A tyrosine on one strand of the target lay amid leucine, isoleucine and phenylalanine side chains, in a site bordered by acidic loops and a helix. The target was a fibrinogen C-terminal domain-containing protein from Ridgeia piscesae, and the binder was a helical miniprotein of 63 residues.

Target sequence: MEGDGWYVFQRRQDGSVDFYRNWARYNEGFGDVAGEFWLGNDYLHDITSQQPYVLRIDMEDFKNEHRYAAYSNFAVASERDKYTLSIGAYSGTAGDSLTTFHSGRPFSTKDRDNDENSDSCAQLYKGAWWYGDCHRSNLNGAYLGGPHTTFADGIEWHSWHDYYYSLQKVTMKLRP

Starting binder sequence: MKNLNEKLESLIESIEKIDDNSPELKEAKERLKKKLGSKDKFEVIMAIMKFVEFYDENKKKKQ

All structures were predicted, and every binding outcome was computed from them rather than measured. Each variant was made from the current lead, initially the starting binder, and compared with it. Substitutions always refer to the binder.

## Variant 1: K7L, K41N, K59D

Binder Lys7 lay against target Glu28 and Tyr43 and formed a salt bridge with Asp42. Binder Lys41 touched target Tyr43 and paired with Asp46, while binder Lys59 grazed target Ala34. After K7L, K41N and K59D, predicted affinity was lower. The variant could not be placed reliably and was dropped. Removing positive charge beside an acidic surface may have hurt, though no substitution could be singled out.

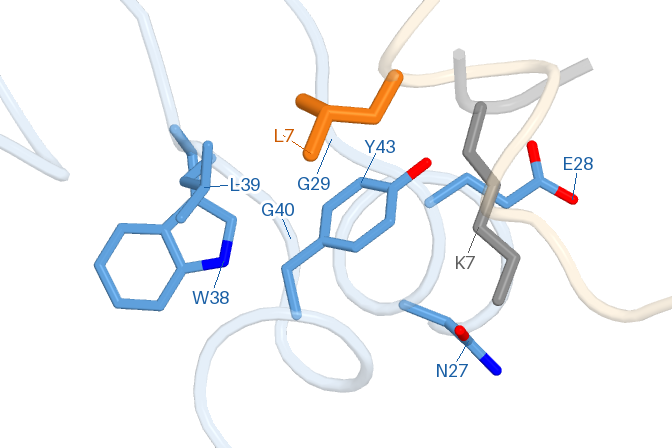
K7L, laid onto the earlier design's pose near target Glu28, Leu39 and Tyr43, with the old side chain gray, the new one orange and target residues blue. Only one of the repeated predictions is pictured each time, with dashes for its possible hydrogen bonds; some don't hold up in repeat predictions, and the text doesn't count them.

## Variant 2: I18P, F42H, I45T

Binder Ile18, in a loop, touched target Ala34. On the binder's third helix, Phe42 contacted target Ile47 and Gln50, and Ile45 contacted target Tyr43 and Ile47. For I18P, F42H and I45T, the predicted outcome was a loss of affinity. No dependable pose emerged, and the starting design stayed. More polar side chains may have suited target Ile47 poorly, or the proline may have distorted the loop.

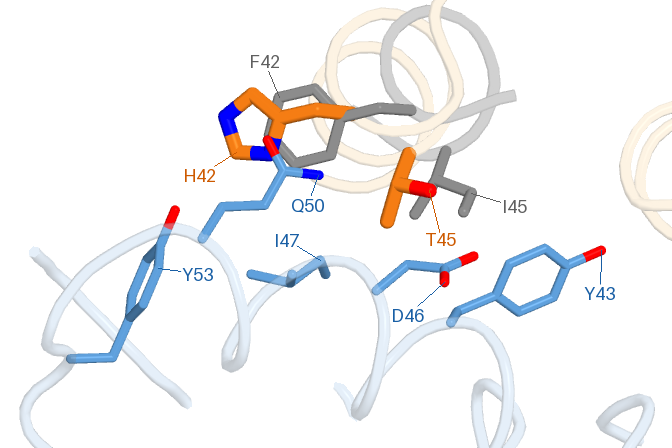
I45T and F42H beside target Tyr43, Asp46, Ile47 and Gln50.

## Variant 3: M49Q

Binder Met49, on the third helix, nestled among target Tyr7, Phe9, Leu39 and Ile47. With M49Q, the binding outlook was likely negative. The model gave no trustworthy pose, and the substitution was discarded. Glutamine is close to methionine in size, so the probable cost was burying a polar amide among greasy side chains.

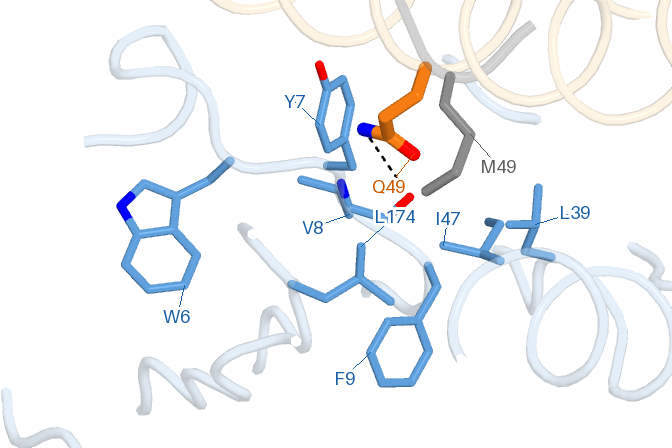
M49Q among target Tyr7, Phe9, Leu39 and Ile47.

## Variant 4: V52A

Binder Val52, a helical turn further along, rested on target Val33. Variant V52A behaved as a greatly improved binder in the prediction and became the current lead. Ala52 touched target Val8 and Phe37, and its backbone hydrogen-bonded to target Arg11. The first helix also rearranged its contacts: binder Leu11 gained a backbone hydrogen bond with target Val33, while binder Ser14 lost one. The branched valine had probably kept the third helix from settling against the target's strand.

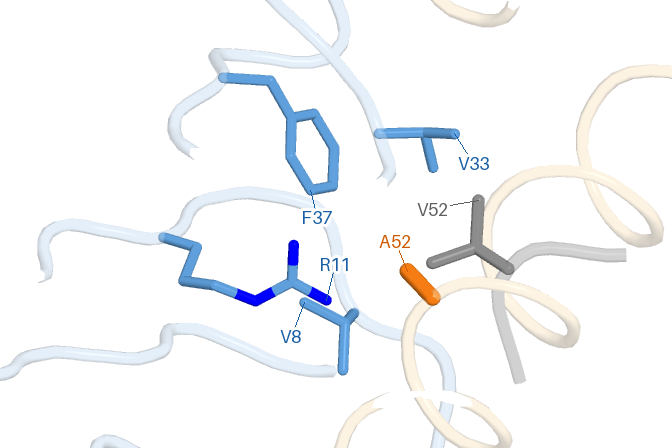
V52A with target Val8, Arg11, Val33 and Phe37.

## Variant 5: I45A

Binder Ile45 now lay across target Leu39, Tyr43 and Ile47. With I45A in place, the current lead was predicted to be roughly matched, so it stayed. Ala45 still reached target Leu39 and Tyr43 but lost Ile47, and binder Lys41 came to rest on target Tyr43. A small nonpolar side chain apparently sufficed here.

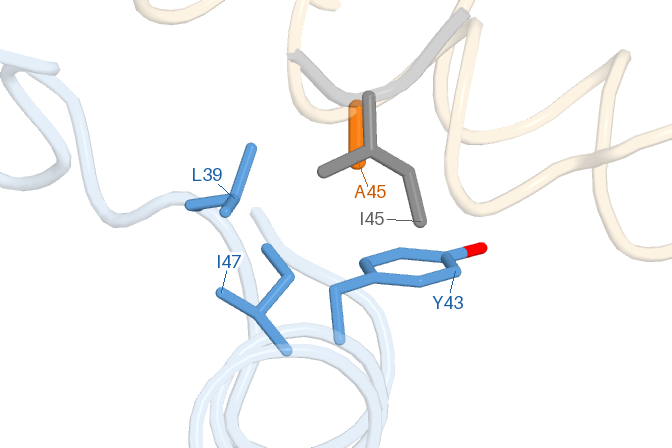
I45A facing target Leu39, Tyr43 and Ile47.

## Variant 6: K7F, F42L, E53H

Binder Lys7 formed a salt bridge with target Glu28. Binder Phe42 touched target Asp46, Ile47 and Gln50, and binder Glu53 touched target Trp6 and Val8. After K7F, F42L and E53H, predicted affinity was higher, and all three were carried forward.

Phe7 spread over target Gly29, Phe30 and Leu39, while Leu42 kept only target Asp46. His53 retained the old contacts and hydrogen-bonded to target Asp4. A ring lying against the glycine-rich loop and the removal of an acid near target Asp4 were both plausible contributors.

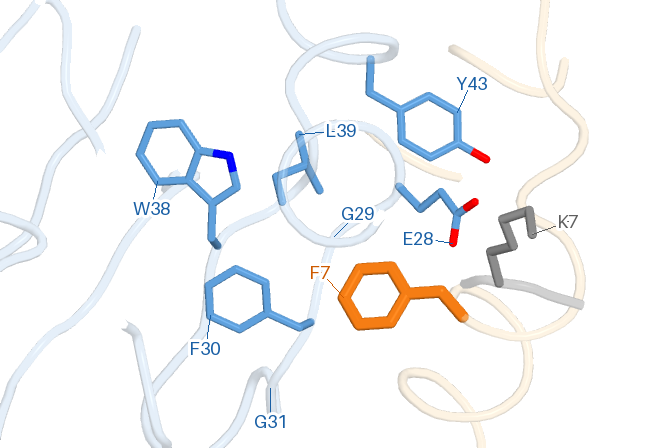
K7F beside target Glu28, Gly29, Phe30 and Leu39.

## Variant 7: L4E, I18M, A28E

Binder Leu4 touched target Tyr43, binder Ile18 touched target Ala34, and binder Ala28 had no lasting contact. For L4E, I18M and A28E, the prediction was essentially no change in affinity, and none was kept. Glu4 only brushed target Tyr43, Met18 still met target Ala34, and the binder's new Glu28 stayed clear. These peripheral positions seemed to contribute little.

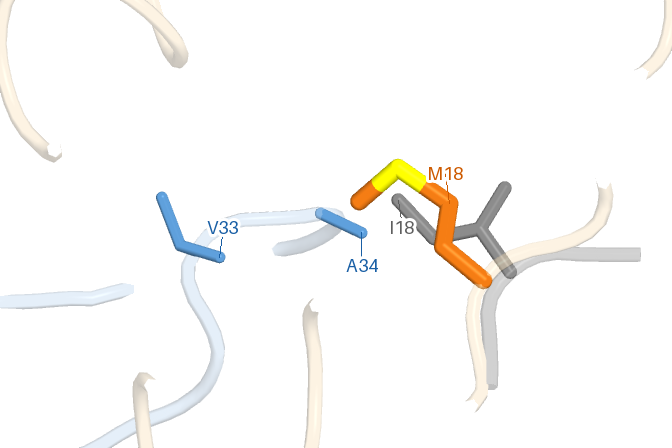
I18M near target Val33 and Ala34.

## Variant 8: L42R, M46W, A52G

Binder Leu42 touched target Asp46, and binder Met46 lay on target Tyr7, Ile47 and Tyr53. Binder Ala52 sat against target Val8 and Phe37. With L42R, M46W and A52G, the binding outlook was likely to be strongly negative, and the current lead stood.

Arg42 merely skimmed target Gln50, whereas Trp46 kept the methionine's partners and added target Leu174. Gly52 held the backbone hydrogen bond to target Arg11 but lost the packing. Removing that methyl group, with glycine's tendency to loosen helices, may have been costly, although the other substitutions could have shared the blame.

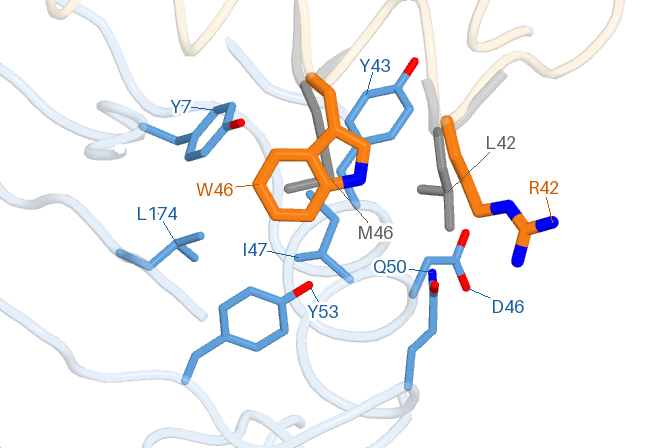
M46W and L42R near target Tyr7, Asp46, Ile47, Gln50 and Tyr53.

## Variant 9: N5P, E16M, K50R

Binder Asn5 and Glu16 had no persistent partners, and binder Lys50 leaned on target Tyr7. Variant N5P, E16M, K50R behaved as an improved binder in the model and became the current lead. Arg50 kept target Tyr7, reached Gly5 and hydrogen-bonded to the backbone of Trp6. Pro5 grazed target Tyr43, and Met16 made no steady contact. Arginine's broad hydrogen-bonding tip offered the most visible explanation, but it was not tested alone.

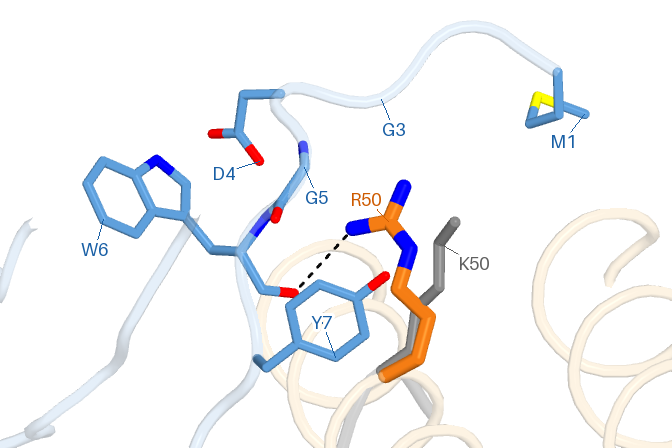
K50R beside target Asp4, Gly5, Trp6 and Tyr7.

## Variant 10: F7N, R50S, H53L

Binder Phe7 covered target Gly29, Phe30, Gly31 and Leu39. Binder Arg50 engaged target Gly5, Trp6 and Tyr7, and binder His53 bonded to target Asp4 and touched Trp6. Against F7N, R50S and H53L, the current lead was predicted to be much the better binder, and it stayed.

Asn7 retreated to target Glu28, hydrogen-bonding to its backbone, and Ser50 touched only target Tyr7. Leu53 met target Gly3, Trp6 and Val8 but could not bond to Asp4. Losing both aromatic packing and hydrogen bonds probably explained the drop.

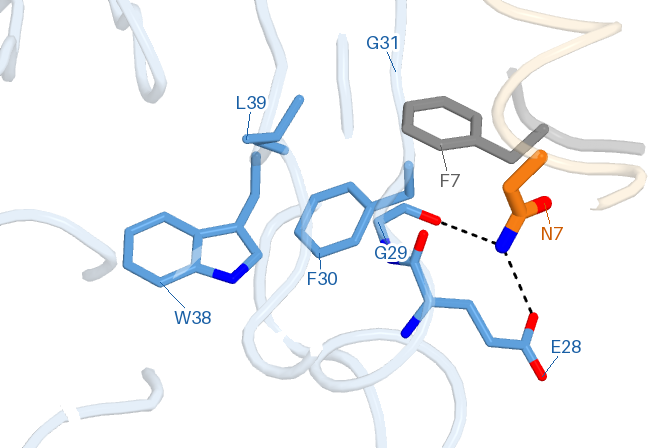
F7N beside target Glu28, Gly29, Phe30, Gly31 and Leu39.

## Variant 11: P23W

Binder Pro23, on the second helix, had no steady contact with the target. After P23W, predicted affinity was about the same, and the substitution was not adopted. Trp23 found no partner either, so its bulk apparently went unused. Binder Arg50 lost its contacts with target Gly5 and the Trp6 backbone, suggesting that these were not essential.

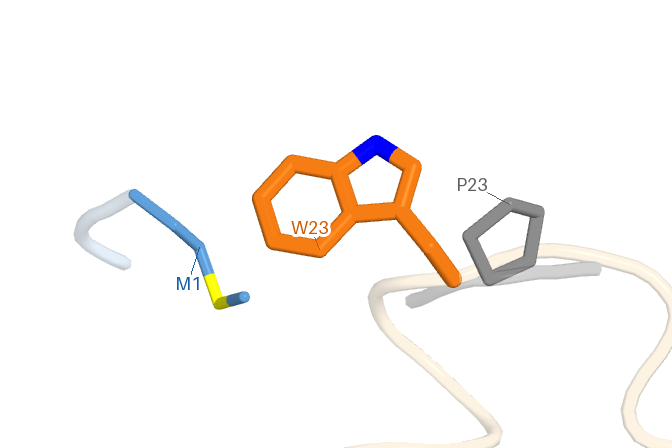
P23W shown with target Met1.

## Variant 12: I12V, S38G, K59R

Binder Ile12 and Ser38 had no regular target partners, and binder Lys59 just reached target Gln13. For I12V, S38G and K59R, the predicted outcome was a gain of affinity, and this variant became the current lead. Arg59 hydrogen-bonded to target Gln13, despite approaching the like charge of target Arg11, and binder His53 gained packing against target Asp4. Val12 and Gly38 stayed off the target. The new bond may have helped, as may subtle adjustments within the binder.

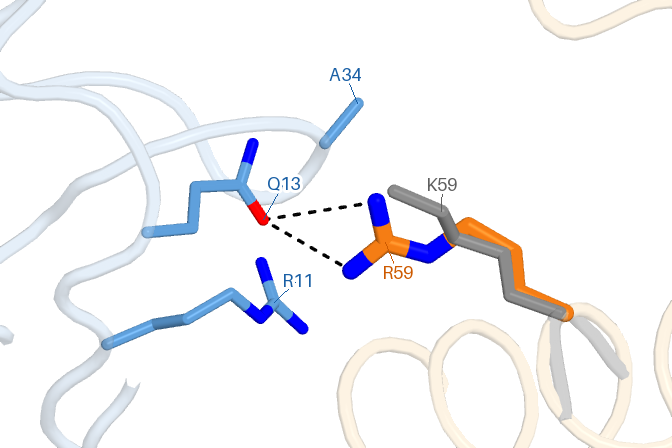
K59R near target Arg11, Gln13 and Ala34.

## Variant 13: I15V, R31E, K60A

Binder Ile15 rested on target Val33, binder Arg31 formed a salt bridge with target Glu2, and binder Lys60 had no stable contact. With I15V, R31E and K60A, the binding outlook was likely neutral, and none was retained. Val15 only grazed target Val33, and neither Glu31 nor Ala60 engaged the target. The salt bridge seemed dispensable, perhaps because it involved the target's presumably mobile terminus.

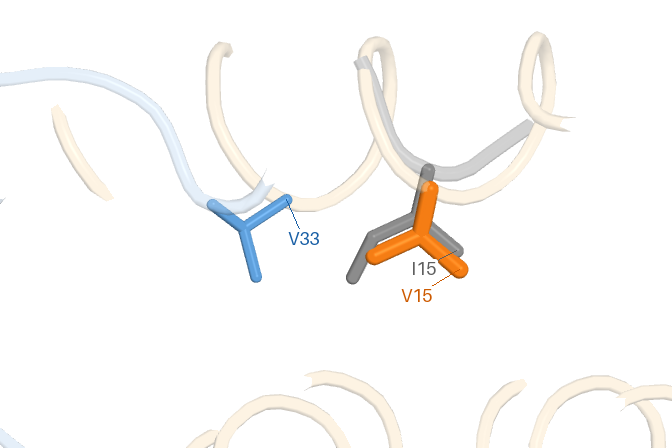
I15V next to target Val33.

## Variant 14: F7M, R50E, D56M

Binder Phe7 lay over target Gly29 to Gly31 and Leu39. Binder Arg50 now paired with target Asp4 besides engaging Gly5 to Tyr7, and binder Asp56 paired with target Arg11. Variant F7M, R50E, D56M behaved as a severely compromised binder in the prediction and was rejected.

Met7 touched only target Gly29, Glu50 only target Tyr7, and Met56 lay against target Arg11 with no charge to offer. Lost salt bridges, an acid near target Asp4 and poorer coverage of the loop could each have contributed.

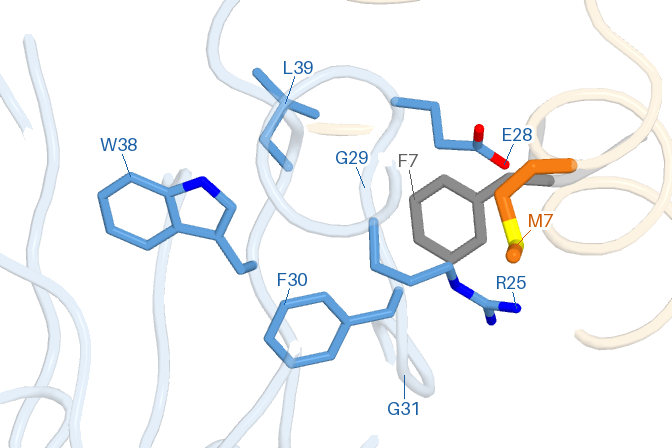
F7M beside target Gly29, Phe30, Gly31 and Leu39.

## Variant 15: S14G, I15V, R59K

Binder Ser14 hydrogen-bonded to target Asp32, binder Ile15 touched target Val33, and binder Arg59 bonded to target Gln13. With S14G, I15V and R59K in place, the current lead was expected to be about equalled, and it was kept. Val15 still contacted target Val33, Gly14 brushed it, and Lys59 only skimmed target Gln13. Both hydrogen bonds vanished at little apparent cost, which cast doubt on Arg59 as the sole source of the gain in variant 12.

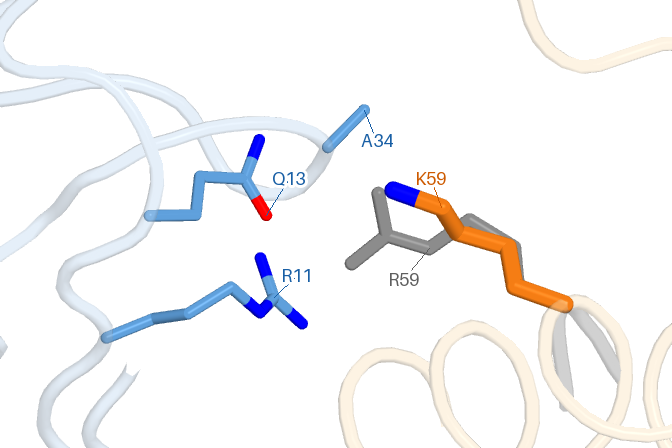
R59K near target Arg11, Gln13 and Ala34.

## Variant 16: L11K, M49A, Q63N

Binder Leu11 lay on target Asp32 and Val33, and binder Gln63 grazed target Lys169. Binder Met49 was surrounded by target Tyr7, Val8, Phe9, Leu39, Ile47 and Leu174. After L11K, M49A and Q63N, predicted affinity was far lower, and the variant was set aside.

Ala49 kept the backbone hydrogen bond to target Val8 but packed only against target Tyr7 and Leu39. Lys11 scarcely reached target Phe30 and Gly31, Asn63 lost contact, and binder Phe7 slipped off target Gly31 and Leu39. An underfilled pocket would agree with the M49Q result, though replacing Leu11 with a charged residue may also have mattered.

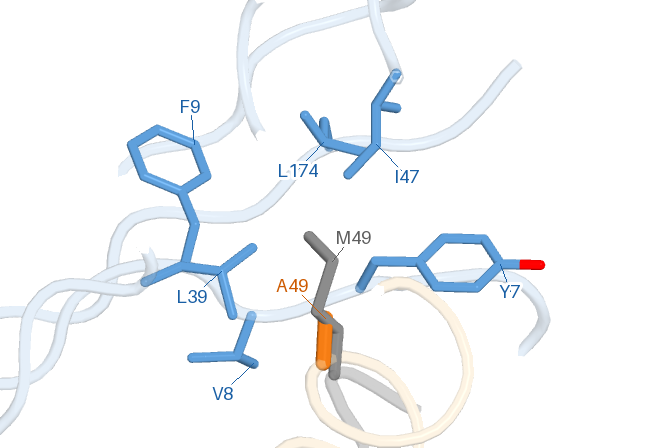
M49A among target Tyr7, Val8, Phe9, Leu39, Ile47 and Leu174.

## Variant 17: S14G

Binder Ser14, on the first helix, hydrogen-bonded to target Asp32. For S14G alone, the predicted outcome was no real change in affinity, and the serine stayed. Gly14 lost the bond and just brushed target Val33. Water probably competes well for such a bond at the interface's edge.

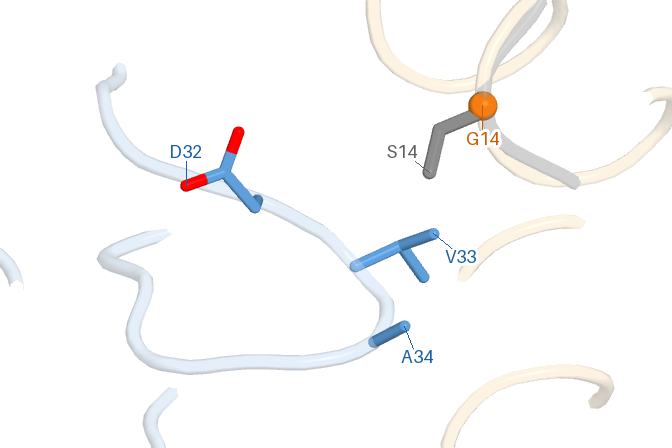
S14G near target Asp32, Val33 and Ala34.

## What the predictions favored

The best design was variant 12, carrying N5P, K7F, I12V, E16M, S38G, F42L, K50R, V52A, E53H and K59R. It had a confidently modelled interface and was predicted to bind far better than the starting design.

Final binder sequence: MKNLPEFLESLVESIMKIDDNSPELKEAKERLKKKLGGKDKLEVIMAIMRFAHFYDENRKKKQ

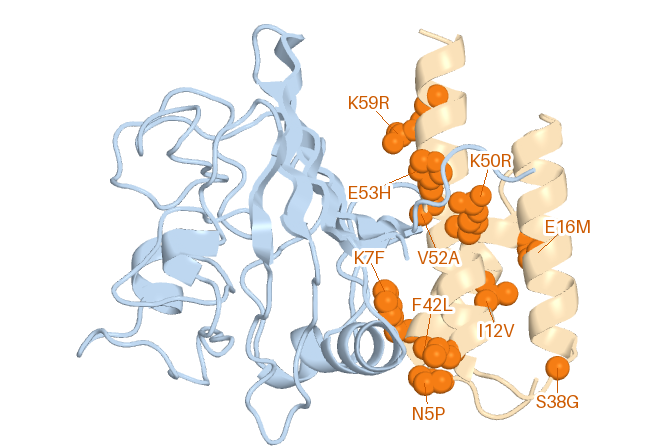
The whole final complex, with the target pale blue, the binder pale orange and side chains that differ from the start as orange spheres.

The binder's third helix carried the core of the interface, where single substitutions gave the clearest evidence. The predictions favored a long nonpolar side chain, methionine, at binder position 49, filling the pocket around target Tyr7, Phe9, Leu39 and Ile47. At position 52 they favored alanine, small enough to fit against target Val8 and Phe37.

With evidence only from combined substitutions, they also favored binder Phe7 over the target's Gly29 to Gly31 loop, Leu11 on target Val33, and Met46 on target Tyr7 and Ile47. Around this core, binder Arg50 and His53 suited the target's Asp4 to Trp6 segment, and binder Asp56 complemented target Arg11. Binder positions 4, 14, 15, 18, 23, 31 and 45 tolerated some change.

The predictions argued most directly against a polar amide at position 49 and a branched valine at 52. Less certainly, they disfavored alanine at 49, glycine at 52, loss of the ring at 7, lysine at 11, and a short or acidic side chain at 50.